# Mutating a minibinder against CsoR

The target is the copper-sensing transcriptional repressor CsoR.

Target sequence: MSATNPESTESPACENHTHGYGENKAKYLARMRRIEGQARGIHRMIDEDQYCIDILTQVSAVRSALENVALALLEDHIDHCVADAVEEGGEMAEEKLTEAMDAIRRMVKS

Starting binder: SSEQRREIYRLLRRNGVSDEIIAAFFAKLDAAHSSEEVEDALNSLFFDAVQPFEKAGIPFSALDDLFDEVDEILSR

Modelled complex:
Amino acid sequence: MSATNPESTESPACENHTHGYGENKAKYLARMRRIEGQARGIHRMIDEDQYCIDILTQVSAVRSALENVALALLEDHIDHCVADAVEEGGEMAEEKLTEAMDAIRRMVKS
Amino acid sequence: SSEQRREIYRLLRRNGVSDEIIAAFFAKLDAAHSSEEVEDALNSLFFDAVQPFEKAGIPFSALDDLFDEVDEILSR
């Protein structure tokens, strides 16, 4: 018996609303499409034997764009999931804050 | 539309993008026949703007914000 429970996900709001970034989804997708184009452009620069330092400058811009998207996603997560957990209080709030801080530490150390 | 173009032009100039780069962008945009070609024009504009922004010491996050606005104008 495969008991799938599709309506039992009255979980924290972050799970229910696609992890707290749904309101800005179109913006994030547009930024990611731009990053995809940047990666294709870097591929072409290498194929054409363009100057290495110019390629590195474009690589730096791609790194920045990815970091900016990652920070924006994390900010939206904090705004939605942590705020909801604080409303519930107690151990849930501590767990969500710890989870957010761990994610921040991983991003900074990478 | 020509209103969108004027708005994009002012926005790019305000953010330090040269007339030469903007003209190249509009030339590519005018030649575009598909959404993929519009995206290619936008990618070329972004690539052209990276080095001037770096040389001016402007953080690349400002370039991201600028292109969010350009995307918004074009989507109208």

All structures and outcomes here are computed predictions rather than measurements, and real binding may differ.

## Trial 1: F46L

F46L makes the modelled interaction stronger than in the starting design, and this variant becomes the incumbent. On binder helix 3, F46 lies against target R34 and Q38, and leucine keeps the same partners. The site evidently does not need an aromatic ring. A smaller aliphatic group may fit more easily against these long polar side chains, although the contacts alone do not explain the gain.

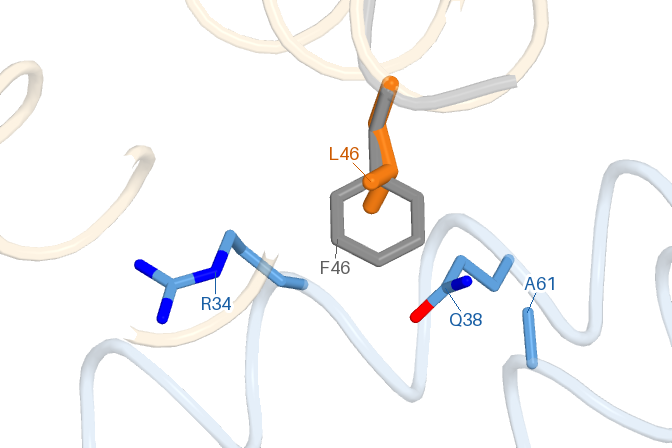
F46L beside target R34, Q38 and A61, with the old side chain in gray, the new one in orange and target residues in blue. Throughout, dashed lines are the polar contacts of just the one model drawn; the description keeps to bonds found in a majority of the models.

## Trial 2: N43S/L46S/D68Y

With N43S/L46S/D68Y the modelled interaction gets weaker, so the incumbent stays. The serines only graze the surface where N43 rested on target G37 and L46 on target R34 and Q38. On binder helix 4, tyrosine gives up the salt bridges from D68 to target R31 and R34 and makes little contact in return. Lost packing and lost charge pairing are both plausible causes.

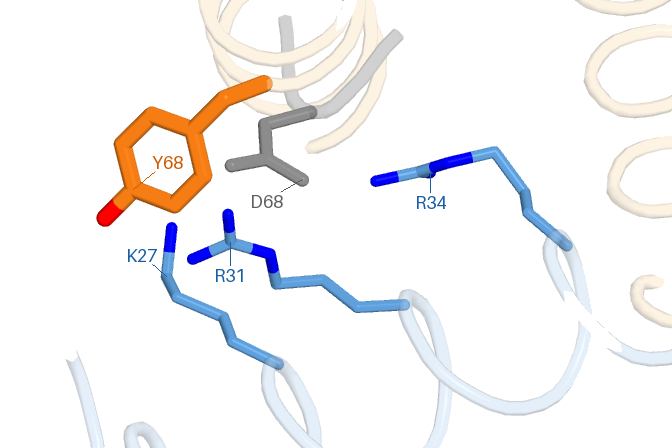
D68Y with target K27, R31 and R34.

## Trial 3: E54H/F67H/D68G

E54H/F67H/D68G weakens the modelled interaction greatly and is dropped. In the incumbent, E54 hydrogen-bonds to target T57, F67 leans on target R34, and D68 pairs with target R31 and R34. The variant cannot be placed reliably, so its contacts are unknown. Glycine removes a charge and tends to destabilize helices, but either histidine could also contribute.

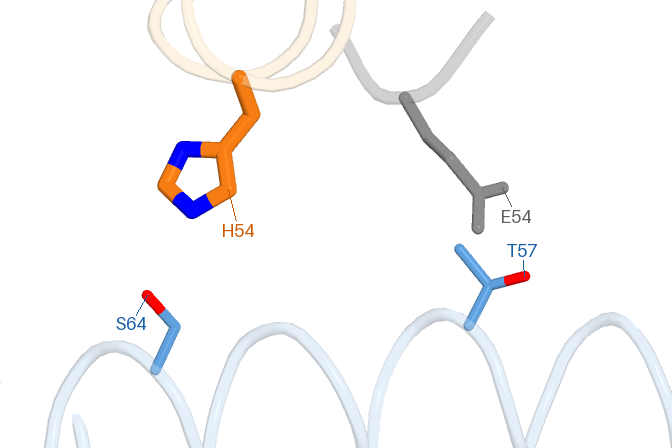
E54H near target T57 and S64, with the variant superimposed on the earlier design's pose.

## Trial 4: F47Y

F47Y leaves the modelled interaction about the same, and phenylalanine is retained. From helix 3, F47 touches target Q38, G41, I42, M45 and Q58. Tyrosine keeps the packing against M45 and Q58, along with a backbone hydrogen bond to the latter, and trades the rest for a hydrogen bond to target Q50. The polar gain may roughly offset the lost packing.

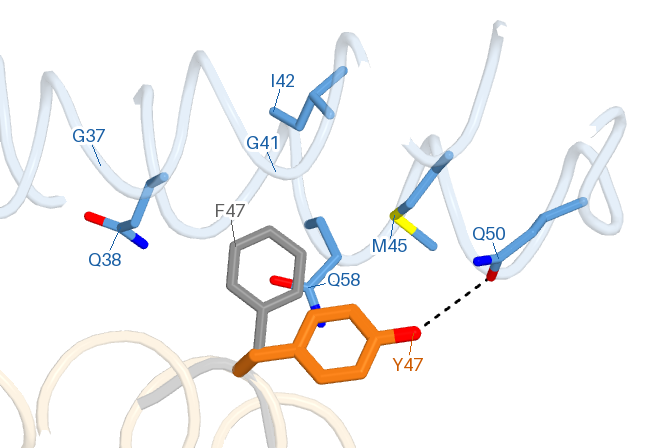
F47Y among target Q38, G41, I42, M45, Q50 and Q58.

## Trial 5: E39D/P52A/D64N

The modelled interaction gets stronger with E39D/P52A/D64N, and all three mutations are carried forward. On helix 4, D64 hydrogen-bonded to target N68. Asparagine instead rests against that residue and hydrogen-bonds to both the side chain and backbone of target S64.

Binder position 39 only brushes target R33 before and after, and position 52 has no persistent contact, although alanine generally suits a helix better than proline. These changes together apparently outweigh losses elsewhere, including the salt bridge from binder D65 to target R31, but none can be credited alone.

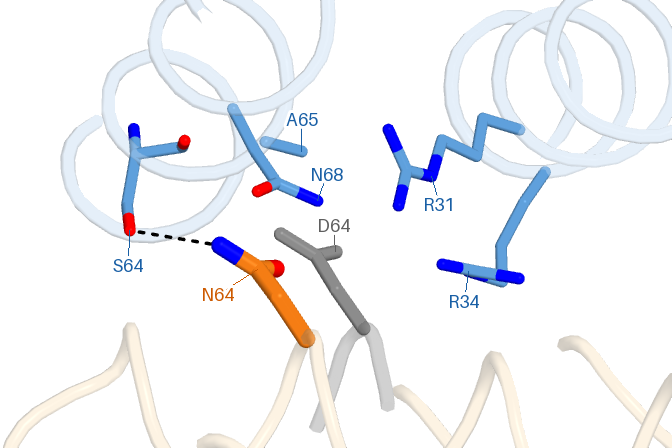
D64N with target R31, S64, A65 and N68.

## Trial 6: D71Y

D71Y gives a weaker modelled interaction and is not kept. The helix 4 aspartate forms a salt bridge with target R34, whereas tyrosine simply lies against the arginine. Since this is the only mutation, it suggests that complementing the charge of R34 is worth more here than covering it with a ring.

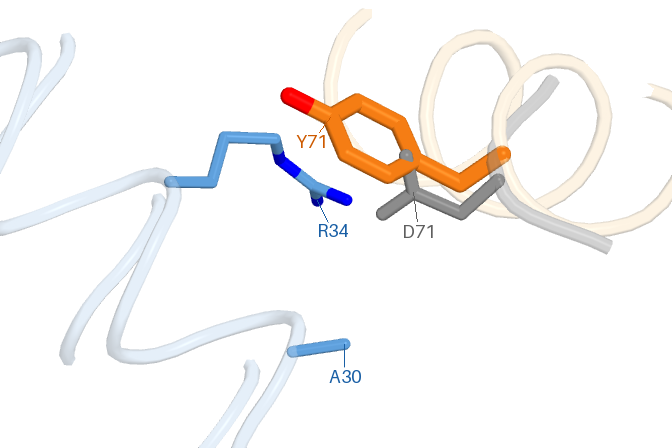
D71Y next to target A30 and R34.

## Trial 7: N43D/A49L/A62D

After N43D/A49L/A62D the modelled interaction is essentially unchanged, and the incumbent stands. Aspartate at binder position 43 stays against target G37 and adds salt bridges to target R33 and R40. Positions 49 and 62 make no lasting contact with the target in either form. The new bridges may be worth little, or the other mutations may cancel their benefit.

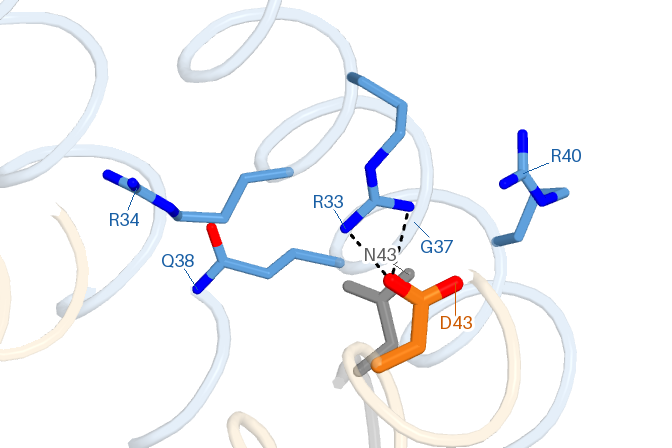
N43D with target R33, G37 and R40.

## Trial 8: L42I/N43D/Q51P

L42I/N43D/Q51P strengthens the modelled interaction and becomes the incumbent. All three mutations lie on helix 3. D43 again sits against target G37, this time with a salt bridge to R33 but not R40. I42 comes just within reach of target R33 and R34, where leucine had no regular contact. P51 loses the glutamine's hydrogen bond to the backbone of target D54 and only skims target T57 and Q58.

An acid suits this basic patch, but N43D also appeared in trial 7 without a net gain, so the credit belongs to the combination.

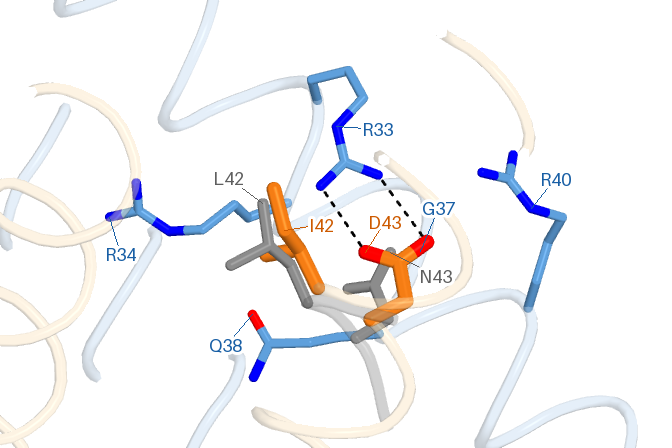
N43D and L42I facing target R33, R34, G37 and R40.

## Trial 9: I42L/F60G/F67Q

I42L/F60G/F67Q makes the modelled interaction far weaker and is discarded. No dependable binding pose emerges. I42L merely restores the starting residue at a marginal contact, while the other mutations strip helix 4 of F60, which covers target S60, A61 and S64, and F67, which lies along target R34. Losing these rings is the likelier cause, though their shares cannot be separated.

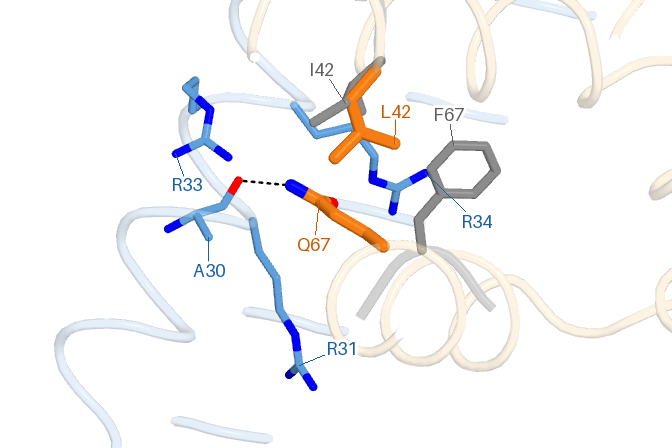
F67Q and I42L near target A30, R31, R33 and R34.

## Trial 10: D39Q/V50L/P51H

With D39Q/V50L/P51H the modelled interaction weakens sharply, leaving the incumbent in place. In that design D39 has come to form a salt bridge with target R33, and glutamine keeps the contact without the charge pairing. L50 meets target T57, Q58 and A61 just as valine did, and H51 settles against T57.

Helix 4 contacts also rearrange, with binder F60 leaving target S64. The larger side chains may displace the binder somewhat, adding to the cost of the lost charge.

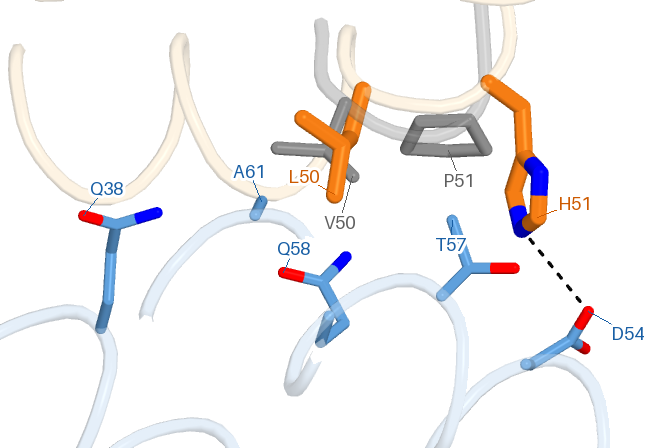
V50L and P51H with target D54, T57, Q58 and A61.

## Trial 11: E54N/F60Y/D68Q

E54N/F60Y/D68Q weakens the modelled interaction and is set aside. N54 still touches target T57, and Y60 keeps the partners of phenylalanine. The clearer change is at binder position 68, where salt bridges to target R31 and R34 give way to hydrogen bonds with target R31 and N68. Target R34 picks up binder D39, I42 and D43 but loses L46 and F67, suggesting that D68 helps hold this arginine against those hydrophobic side chains.

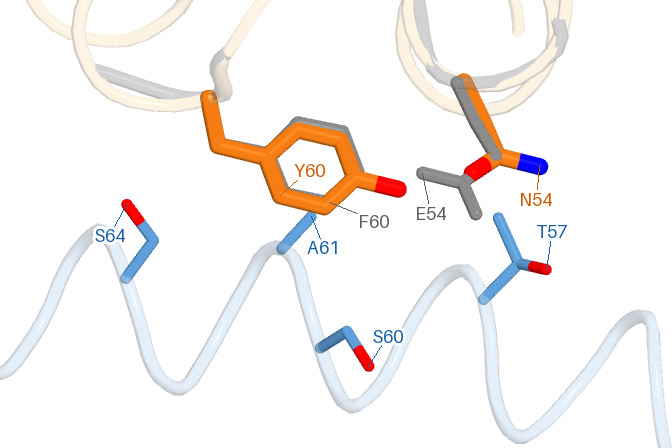
F60Y and E54N beside target T57, S60, A61 and S64.

## Trial 12: F47L

F47L makes no appreciable difference to the modelled interaction, so F47 stays. Leucine preserves the packing and backbone hydrogen bond with target Q58 but no longer reaches target M45. Taken with F47Y, this suggests that the position tolerates several sizeable, largely hydrophobic side chains, all of which maintain the contact with Q58.

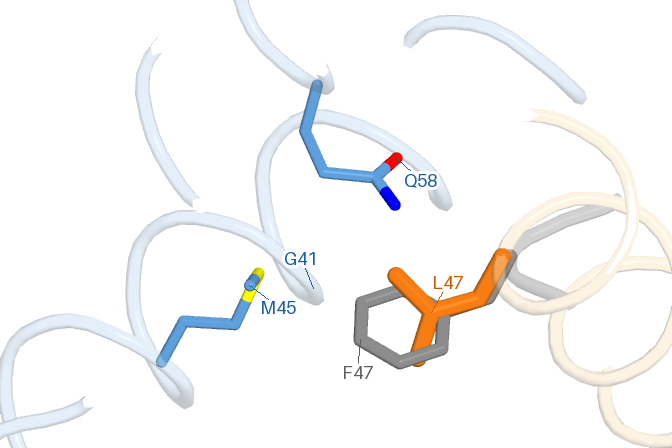
F47L with target G41, M45 and Q58.

## Trial 13: D39K/F60H/D68S

The modelled interaction becomes much weaker with D39K/F60H/D68S, which is not adopted. The variant's placement is too uncertain to read contacts from. Lysine puts a positive charge where D39 paired with target R33, serine removes the acid facing target R31 and R34, and histidine makes the ring over target A61 more polar. Any of these could hurt.

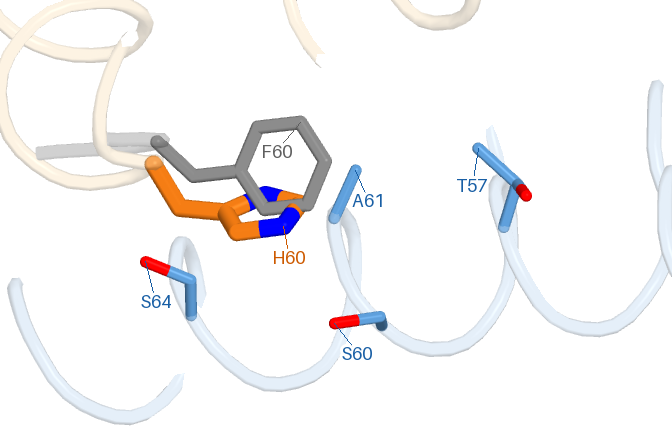
F60H alongside target T57, S60, A61 and S64.

## Trial 14: V50I/E54D/F67V

V50I/E54D/F67V yields a weaker modelled interaction, and the incumbent holds. I50 keeps the partners of valine, and binder D54 adds a hydrogen bond to target T57. V67 still touches target R34 but lacks the backbone hydrogen bond seen with phenylalanine. Binder N64 also loses its hold on target S64 and N68, so altered bulk at position 50 or 67 may change how helix 4 sits.

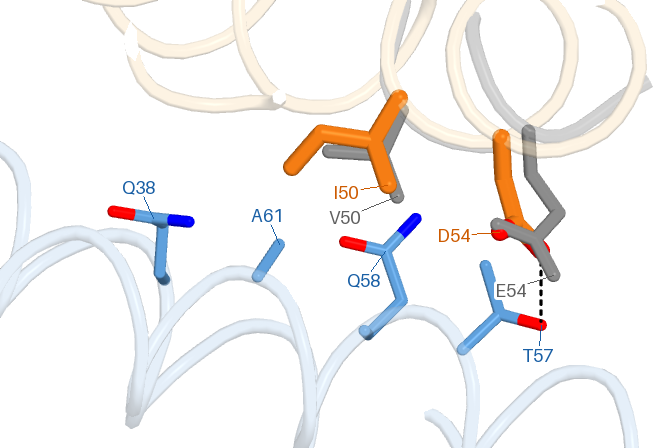
V50I and E54D with target Q38, T57, Q58 and A61.

## Trial 15: V50S

V50S alone makes the modelled interaction far weaker, and valine is retained. V50 nestles against target T57, Q58 and A61, where the threonine and alanine offer methyl groups to a nonpolar partner. With the smaller, polar serine, the binder has no reliable predicted position. This small hydrophobic contact therefore looks like an anchor for the interface.

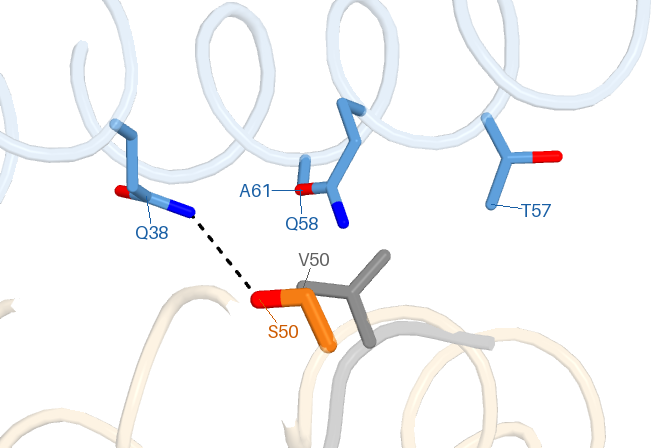
V50S among target Q38, T57, Q58 and A61.

## Trial 16: I42Y/L46H/D68T

I42Y/L46H/D68T is rejected, as the modelled interaction gets much weaker. Y42 remains peripheral. H46 hydrogen-bonds to target Q38 but gives up leucine's packing against target R34, while T68 hardly reaches target R31 and cannot replace the aspartate's salt bridges. Binder F67 also loses its backbone hydrogen bond with R34. As in trial 2, a looser hold on these arginines is a reasonable explanation.

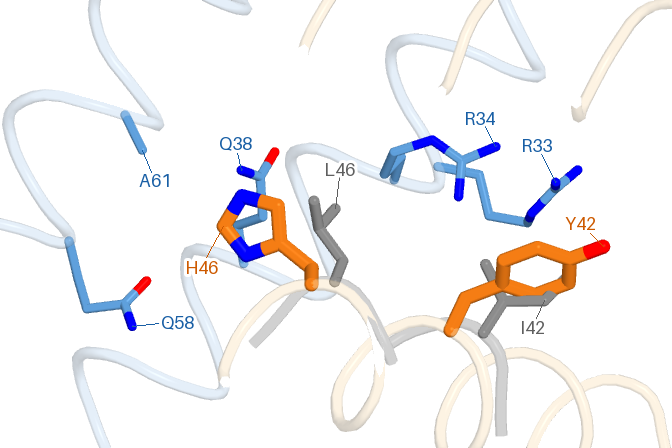
L46H and I42Y near target R33, R34 and Q38.

## Trial 17: F60S

With F60S the modelled interaction weakens severely, so phenylalanine stays. Its ring spans target S60, A61 and S64, of which serine keeps only S64, while adding a hydrogen bond to target N68. Binder N64 loses its contacts with target S64 and N68 as well. These small target side chains probably leave a shallow surface that takes a broad ring to cover, and the new hydrogen bond does not compensate.

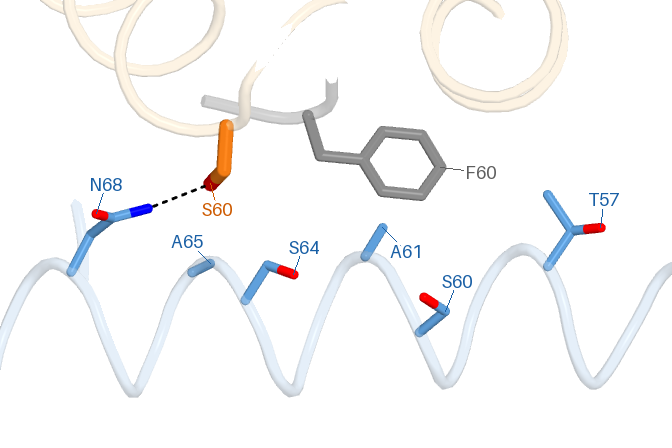
F60S with target S60, A61, S64 and N68.

## Trial 18: D43E

D43E weakens the modelled interaction and is not carried forward. Glutamate still lies against target G37, but its salt bridge goes to target R40 instead of R33, and binder D39 stops packing against R33. The charge is the same, so the extra methylene appears to put the carboxylate in a less useful place.

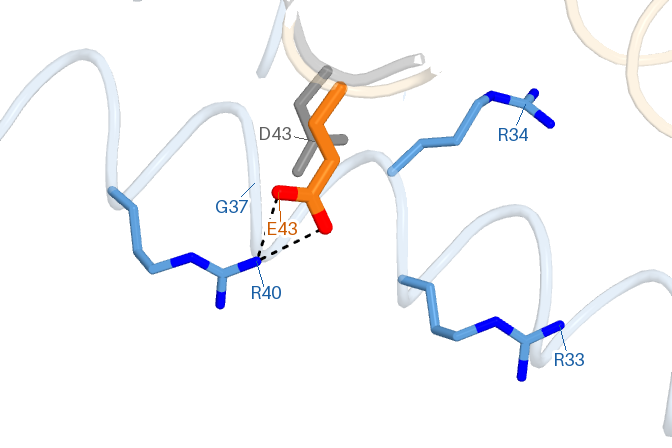
D43E beside target R33, R34, G37 and R40.

## The final design

The best design is the incumbent from trial 8, which carries E39D/L42I/N43D/F46L/Q51P/P52A/D64N. Its modelled interaction is far stronger than that of the starting binder, and its interface is predicted with confidence.

Final sequence: SSEQRREIYRLLRRNGVSDEIIAAFFAKLDAAHSSEEVDDAIDSLLFDAVPAFEKAGIPFSALNDLFDEVDEILSR

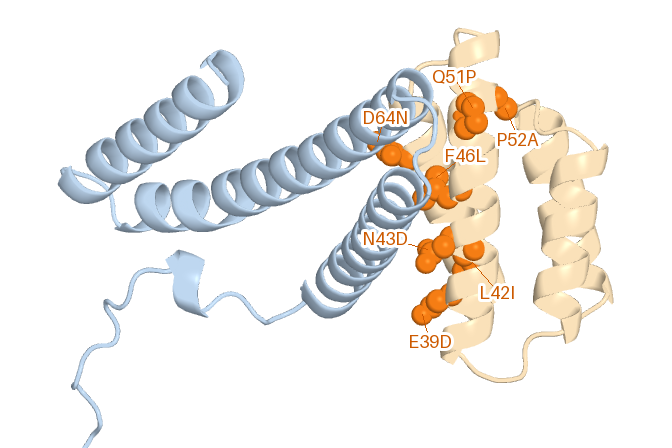
The whole final complex, with the target in pale blue, the binder in pale orange and side chains that differ from the start as orange spheres.

## What CsoR wants from a binder

The predictions favor a hydrophobic center on binder helices 3 and 4. The clearest requirements are a compact nonpolar side chain at V50, against target T57, Q58 and A61, and a large one at F60, over target S60, A61 and S64. Leucine is preferred to phenylalanine at binder position 46, while position 47 accepts phenylalanine, tyrosine or leucine. F67 against target R34 and E54 against target T57 seem worth keeping, though both were changed only in combinations.

Beside that center, the predictions favor acids facing the target's arginines: binder D39 and D43 toward R33, D68 toward R31 and R34, and D71 toward R34. Aspartate does better than glutamate at position 43. Binder N64 supplies hydrogen bonds to target S64, although its benefit was never isolated.

The changes to avoid, on these predictions, are serine at binder position 50 or 60 and removal of the acids facing the arginines. Every variant lacking D68 or enlarging V50 also fares worse, though always with other mutations present. A new hydrogen bond should not be expected to repay lost hydrophobic packing at the anchors or a lost, well-placed charge.